Engineer: The target is a MarR family transcriptional regulator from Alphaproteobacteria, or possibly one domain of it: MQDGNRLSREVGRAARHFTRTLQIRLTQYGVSIGQWSFLRALWLEDGLSQRELSKRVGLTEPTTHSALQKLEDRGLITRRTMTGNNRRLHSFLTEEGKALKPVLEPLTLEVDEVAVRGLEPAQQVALQEALEAVIENLKADEAAAAERGLRVPPTRERE

The starting design is a 72-residue minibinder: NEARLAKLQALKVSLVNQMLRALKKIRHLKEKYGPNDGELAAMYDRQTQRAKDFYNGKIARVDQMKAAVRAQ

The two are predicted to dock like this:
Amino acid sequence: MQDGNRLSREVGRAARHFTRTLQIRLTQYGVSIGQWSFLRALWLEDGLSQRELSKRVGLTEPTTHSALQKLEDRGLITRRTMTGNNRRLHSFLTEEGKALKPVLEPLTLEVDEVAVRGLEPAQQVALQEALEAVIENLKADEAAAAERGLRVPPTRERE
Amino acid sequence: NEARLAKLQALKVSLVNQMLRALKKIRHLKEKYGPNDGELAAMYDRQTQRAKDFYNGKIARVDQMKAAVRAQ
Repeated sequence: MQDGNRLSREVGRAARHFTRTLQIRLTQYGVSIGQWSFLRALWLEDGLSQRELSKRVGLTEPTTHSALQKLEDRGLITRRTMTGNNRRLHSFLTEEGKALKPVLEPLTLEVDEVAVRGLEPAQQVALQEALEAVIENLKADEAAAAERGLRVPPTRERE
Repeated sequence: NEARLAKLQALKVSLVNQMLRALKKIRHLKEKYGPNDGELAAMYDRQTQRAKDFYNGKIARVDQMKAAVRAQ
């Protein structure tokens, strides 16, 4: 991994393995990675509209609608319209959906612990700081491209 | 230790599923009877919290047992 062109490839591979490792654990509870992403957004802020959820998770509105339907079918959320906008659904956690938070949120900590096994604490800190700096550089480049009028894709990167 | 951890994980999944079923039943009762009787709605809220406490307590004990097995 001495080639600079390989940094983005290896980061991408790592991201996919983080996701697979979490997905394996989520599957035991019958929760997909997509469902997890929407539950996590709602645990942070309940009552979000479909559009807000789509934006936060970085999925299209049709994909978001399908995922939210599945969550509602499982009894983890309810969806209802708000006053003055009968075409826009807002999603609210049920008690079942709330009860999953302390069960599922620690799974990301388990994944992180597995991922950094064998790294010293200083290496773990350095890795996180380096990734944050990389992310900020790429965000800055995107902003600069938008200022020059280059086309910026509307879809956000998934977590 | 792998077999013991797998058994404990299966127990944890079972307890989570039991909790979700209990919470769903209480929610349906609250939806059916709670809108017309505030005291009943409050009773169902207490039942919900009691169910969460009961199952979270059991789940926490299973997590402790898993941690103990991993430490061996």

Analyst: Every structure and outcome here is computed, and none is measured.

Engineer: The first trial is A60Y, in the binder's helix 2. Does it gain or lose affinity?

Analyst: It gains predicted affinity, and Tyr60 enters the baseline, the best design so far. Neither the small alanine nor the aromatic tyrosine keeps a steady contact with the target, so contacts don't explain the gain.

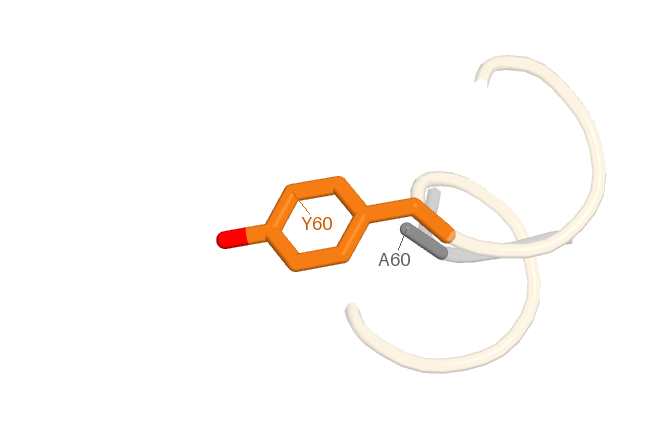
A60Y, with the old side chain gray and the new one orange; target residues, blue in the close-ups, are too distant to appear here. Dashes in these pictures mark polar contacts in a single prediction; the text goes by what most predictions agree on, which may be fewer bonds.

Engineer: What is the effect of K24R, in helix 1?

Analyst: Negative, as predicted. Lys24 rests against the target's Glu96. Arginine keeps that contact and the positive charge, and adds a hydrogen bond to the backbone of the target's Arg74. The contacts offer no reason for the loss, but an extra hydrogen bond evidently doesn't guarantee a better design.

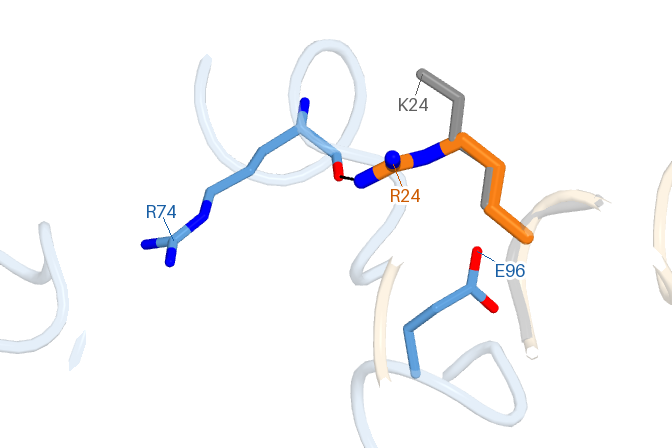
K24R with the target's Arg74 and Glu96.

Engineer: Would K52F together with Y60A, both in helix 2, disrupt binding?

Analyst: Yes, predicted binding is severely disrupted, and the binder has no reliable placement. Lys52 lies against the target's Glu95 and forms a salt bridge that phenylalanine cannot make. But Y60A also undoes the earlier gain, so neither mutation can take the blame alone.

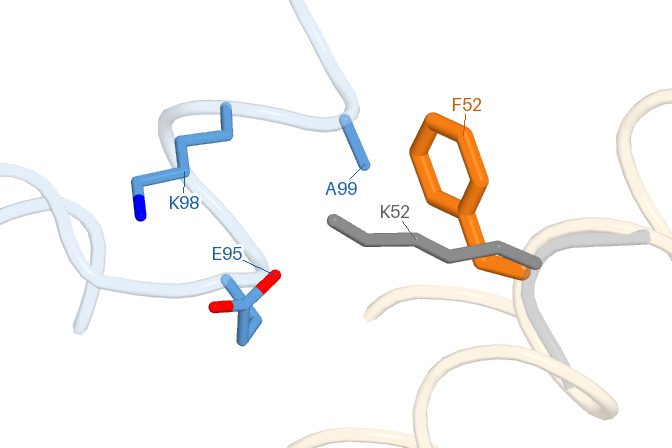
K52F overlaid on the earlier design's pose, with the target's Glu95, Lys98 and Ala99.

Engineer: Is V13A, in helix 1, bad news for binding?

Analyst: Very bad news in the prediction. Val13 nestles against the target's Gln28 and Tyr29, whereas the alanine variant has no dependable pose. Removing two methyl groups probably leaves too little nonpolar surface to cover that patch.

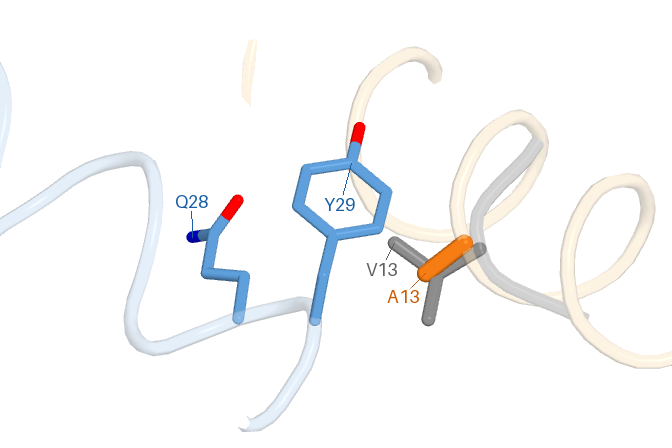
V13A with the target's Gln28 and Tyr29.

Engineer: What does V16P, one turn along, do to the strength of the complex?

Analyst: It is predicted to weaken it greatly. Val16 sits against the target's Tyr29 and Val103, a good match for a small hydrophobic side chain. With proline, the docking becomes uncertain. Proline changes that shape and lacks the backbone NH a helix needs, so both packing and helix may suffer.

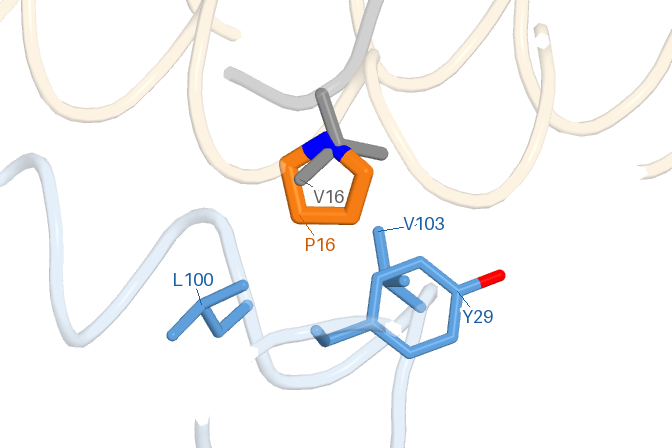
V16P superimposed on the earlier pose, with the target's Tyr29, Leu100 and Val103.

Engineer: Is K52I an upgrade over the baseline?

Analyst: No, it's a sideways move in predicted binding, and the baseline keeps lysine. Isoleucine gives up the salt bridge and only grazes the target's Glu95. That charge pair therefore seems dispensable here, and losing it is unlikely to be the whole explanation for the K52F and Y60A result.

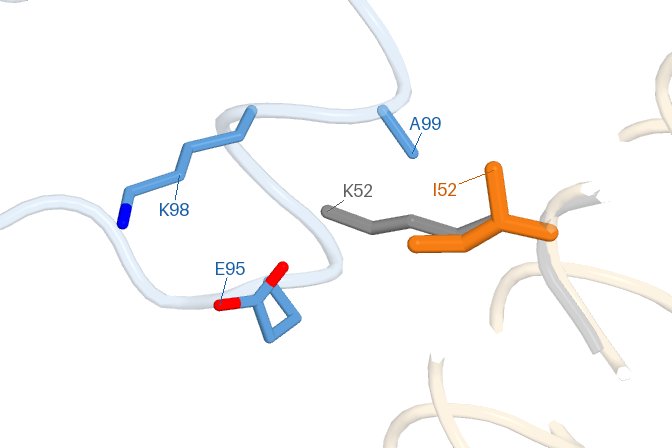
K52I with the target's Glu95, Lys98 and Ala99.

Engineer: Does L20Y, in helix 1, gain or lose affinity?

Analyst: It loses a great deal of predicted affinity. Leu20 fits against the target's Glu96 and Leu100, while the tyrosine variant cannot be placed with confidence. A rigid ring tipped with a hydroxyl may be too bulky for a spot that suits leucine.

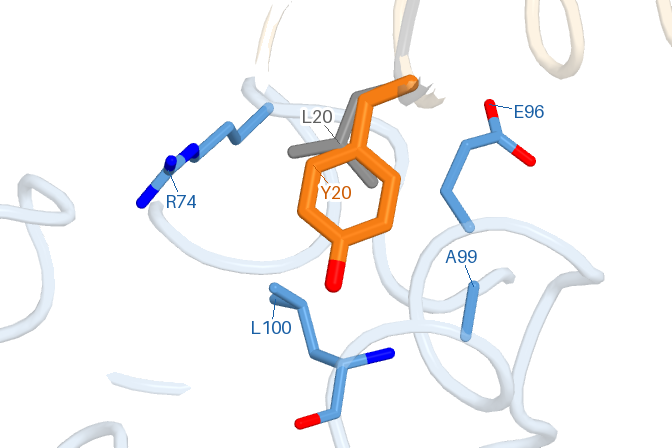
L20Y laid onto the earlier pose, with the target's Arg74, Glu96, Ala99 and Leu100.

Engineer: What effect does R27M, further along helix 1, have on binding?

Analyst: Strongly negative, by the prediction. Arg27 leans on Thr94 in a target loop and forms a salt bridge with the target's Glu96. Methionine is long but uncharged, and no trustworthy pose remains. This salt bridge seems to matter more than the one at position 52, though arginine's shape may also count.

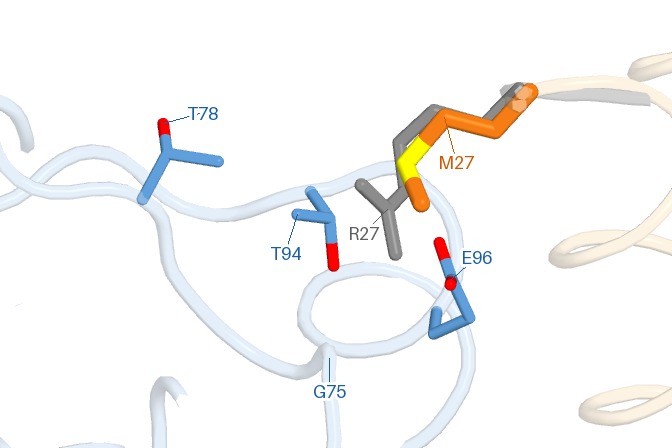
R27M overlaid on the earlier pose, with the target's Gly75, Thr78, Thr94 and Glu96.

Engineer: Would L23F, also in helix 1, disrupt binding?

Analyst: Yes, predicted binding suffers. Leu23 touches only the target's Glu96, while phenylalanine reaches Glu95 and Ala99 too. The binder's Lys24 gains a hydrogen bond to Glu96 involving the backbone, but its Lys52 stops packing against Glu95. The ring may be crowding its neighbors, so touching more residues needn't mean fitting better.

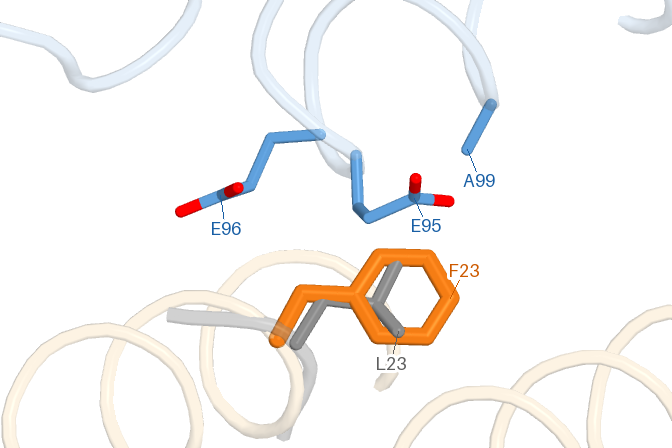
L23F with the target's Glu95, Glu96 and Ala99.

Engineer: Is V16I bad news for the binder?

Analyst: Yes, the predicted loss is large. Isoleucine adds just one carbon, yet valine's fit against the target's Tyr29 and Val103 gives way to an uncertain pose. Together with the proline result, this suggests a site that demands a precise shape as well as hydrophobicity.

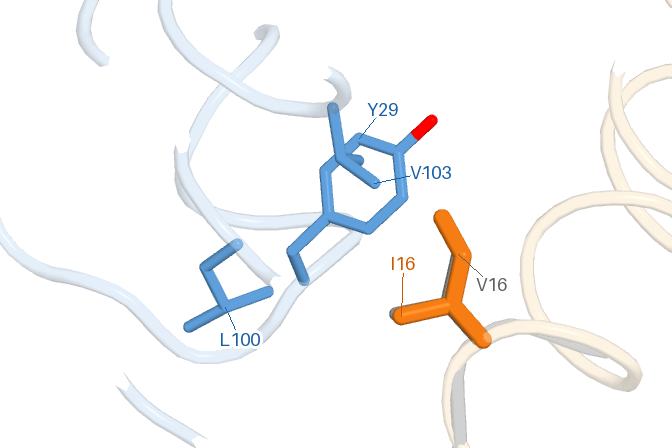
V16I superimposed on the earlier pose, with the target's Tyr29, Leu100 and Val103.

Engineer: What do V16Y and R27T together do to the complex?

Analyst: They weaken it sharply in the model, leaving no settled pose. Tyrosine puts a large ring where valine meets the target's Tyr29 and Val103, and threonine is too short and neutral to replace arginine's bridge to Glu96. Both positions have proved sensitive, and this trial can't separate them.

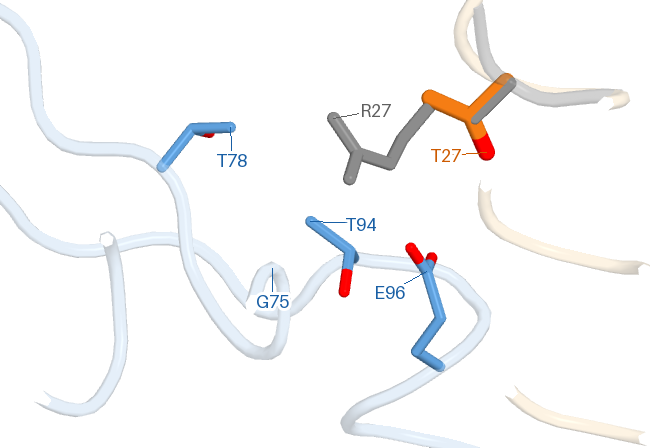
R27T laid onto the earlier pose, with the target's Gly75, Thr78, Thr94 and Glu96.

Engineer: Is L20V an upgrade?

Analyst: No, it's a steep predicted downgrade, with no credible docking. Valine is shorter, branches nearer the backbone and may not reach the target's Glu96 and Leu100 as leucine does. Since the larger tyrosine also fares badly, the site appears to favor leucine's size and shape.

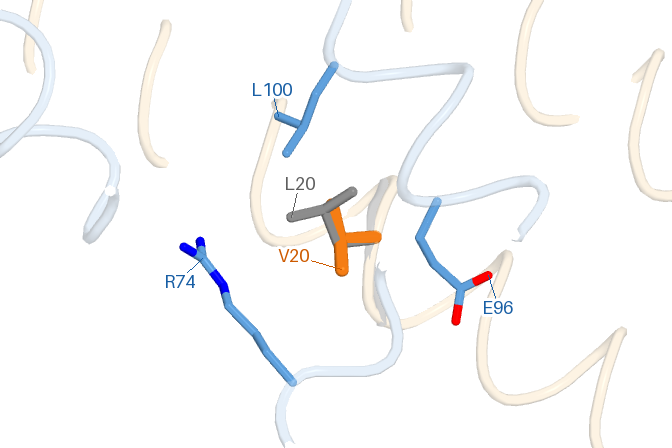
L20V overlaid on the earlier pose, with the target's Arg74, Glu96 and Leu100.

Engineer: Does pairing K24Y in helix 1 with T48R in helix 2 gain or lose affinity?

Analyst: It loses heavily in predicted affinity, and the pose becomes unreliable. Lys24 lies against the target's Glu96, and Thr48 against Glu95. Tyrosine removes a positive charge near one glutamate, while arginine adds charge and much bulk near the other. Either could be responsible.

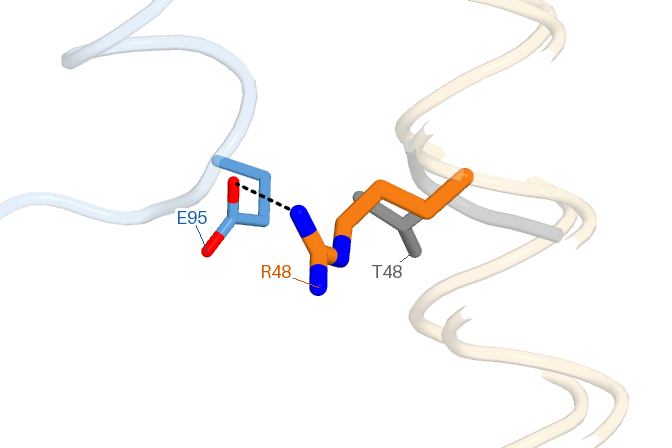
T48R with the target's Glu95.

Engineer: What is the effect of N56Y, in helix 2?

Analyst: Strongly positive in the prediction, and Tyr56 joins Tyr60 in the baseline. Asn56 has no lasting target contact. Tyrosine packs against the target's Ala99 and Pro102 and hydrogen-bonds to Ala99's backbone, while the binder's Arg27 gains packing against Glu96. The ring probably succeeds by covering a nonpolar patch that asparagine leaves unused, with its hydroxyl well suited to bonding with the backbone.

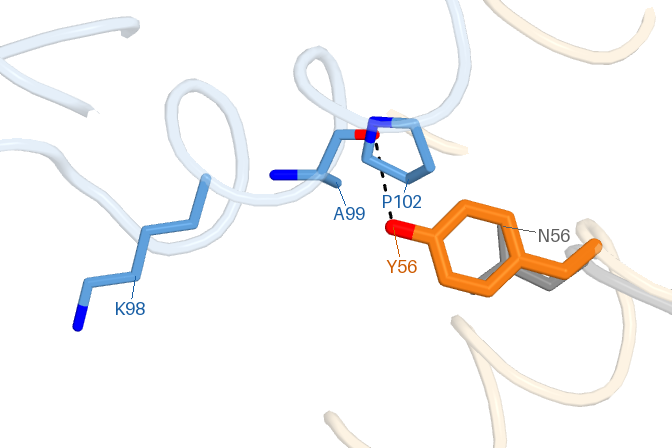
N56Y with the target's Lys98, Ala99 and Pro102.

Engineer: Would K12R in helix 1 plus K52Q in helix 2 disrupt binding?

Analyst: Yes, the predicted disruption is severe, with no convincing pose. Lys12 only brushes the target's Tyr29, and arginine brings a broader charged tip. Glutamine removes Lys52's salt bridge to the target's Glu95. Isoleucine's loss of that bridge is tolerated, but on an earlier baseline, so the cause stays unresolved.

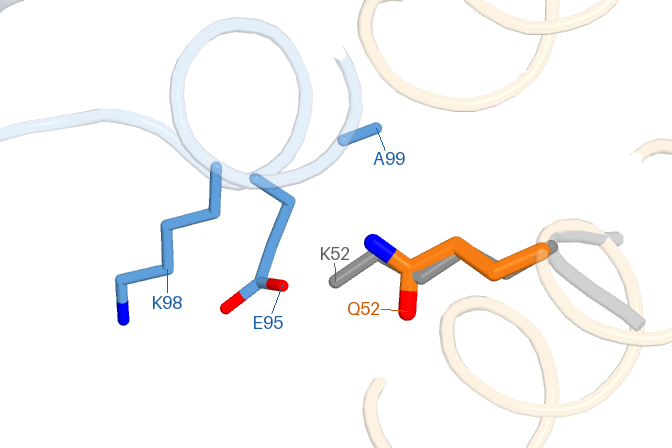
K52Q superimposed on the earlier pose, with the target's Glu95, Lys98 and Ala99.

Engineer: Is V13R bad news?

Analyst: Yes, predicted binding falls far below the baseline. A long, charged side chain replaces the valine against the target's Gln28 and Tyr29, and the binder's placement becomes doubtful. With alanine also doing poorly, this spot seems to need a compact hydrophobic residue big enough to fill it.

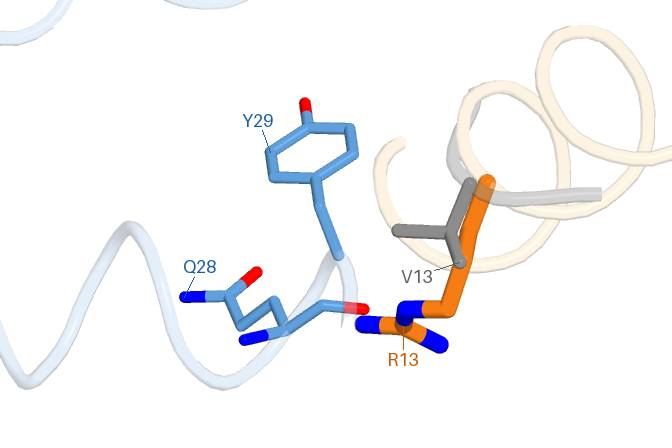
V13R laid onto the earlier pose, with the target's Gln28 and Tyr29.

Engineer: What does M19V, in helix 1, do to the strength of the complex?

Analyst: It weakens it greatly in the prediction. Met19 reaches the target's Ala99, but the valine variant finds no clear pose. Methionine's flexible length may be needed to meet such a small side chain, and valine is also less favorable in a helix.

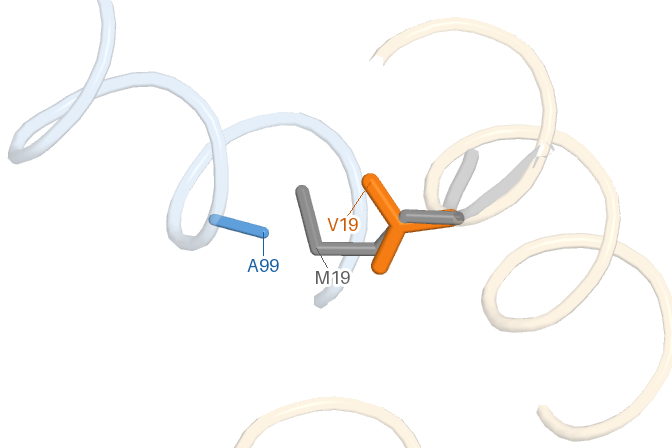
M19V overlaid on the earlier pose, with the target's Ala99.

Engineer: Is K52D an upgrade?

Analyst: No, it's a major predicted downgrade, without a dependable pose. Aspartate replaces lysine's salt bridge partner charge with a negative one near the target's Glu95. Given that neutral isoleucine is tolerated earlier, repulsion is a likelier explanation than the missing bridge alone.

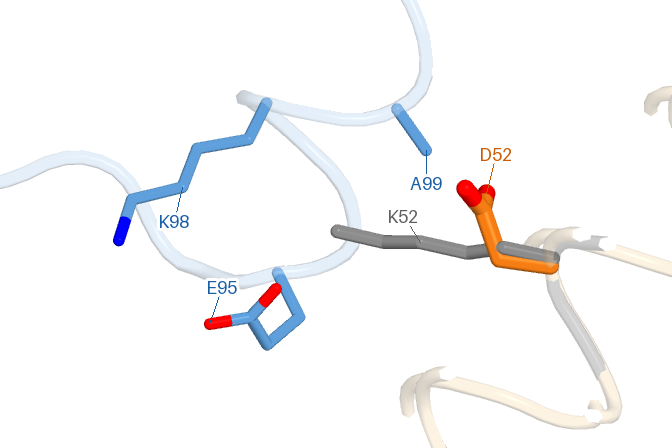
K52D superimposed on the earlier pose, with the target's Glu95, Lys98 and Ala99.

Engineer: Do N36D in helix 1 and I59M in helix 2 together gain or lose affinity?

Analyst: They gain predicted affinity, and both enter the baseline. Position 36 acquires a negative charge but has no steady target contact before or after. Ile59 has none either, while the longer methionine just brushes the target's Val103. So faint a contact explains little, and neither mutation can be credited alone.

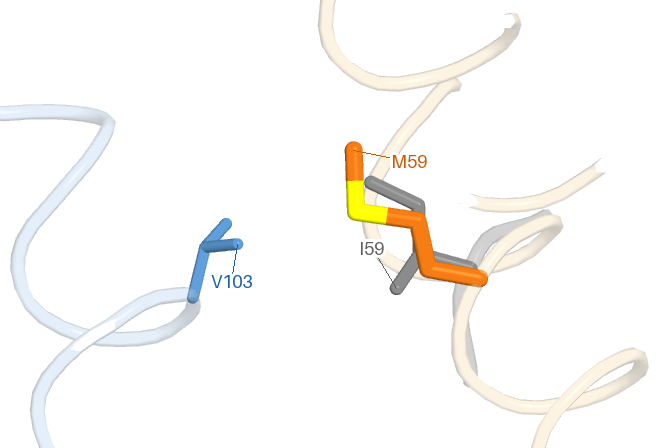
I59M with the target's Val103.

Engineer: Which design is best overall?

Analyst: The one carrying N36D, N56Y, I59M and A60Y. Its modelled interface is confident, and its predicted binding is far better than the starting design's: NEARLAKLQALKVSLVNQMLRALKKIRHLKEKYGPDDGELAAMYDRQTQRAKDFYYGKMYRVDQMKAAVRAQ

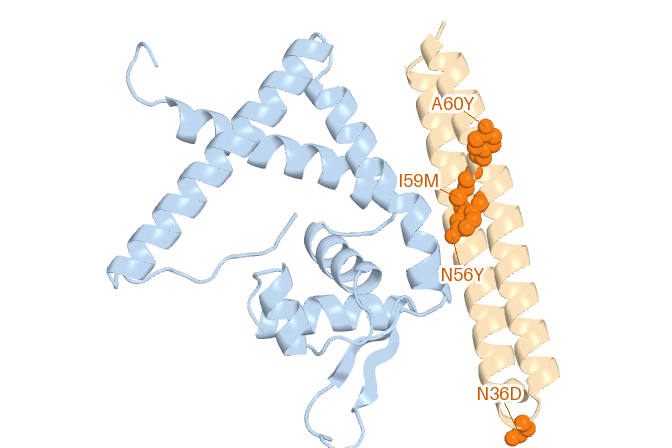
The final complex, with the target pale blue, the binder pale orange and side chains that differ from the start as orange spheres.

Engineer: What does this target want from a binder?

Analyst: The predictions favor a closely fitted nonpolar stripe on the binder's helix 1. That means compact Val13 and Val16 against the target's Gln28, Tyr29 and Val103, long Met19 reaching Ala99, and Leu20 and Leu23 against Glu96, with Leu20 also meeting Leu100. Polar groups flank the stripe. The binder's Gln9 hydrogen-bonds to Gln28 and Tyr29, though no trial tests it, and Arg27 supplies a seemingly important positive charge for Glu96.

On helix 2, they favor tyrosine at 56, covering the target's Ala99 and Pro102 and bonding to the backbone. The binder's Thr48 and Lys52 meet Glu95, although isoleucine can stand in at 52. Tyr60 and the pairing of Asp36 with Met59 help for unclear reasons.

They argue against resizing the stripe's residues, even by one carbon, and against proline at 16, arginine at 13 or 24, losing Arg27, or placing a negative charge at 52. The largest predicted gain comes from reaching a new patch of the target while leaving the fitted core intact.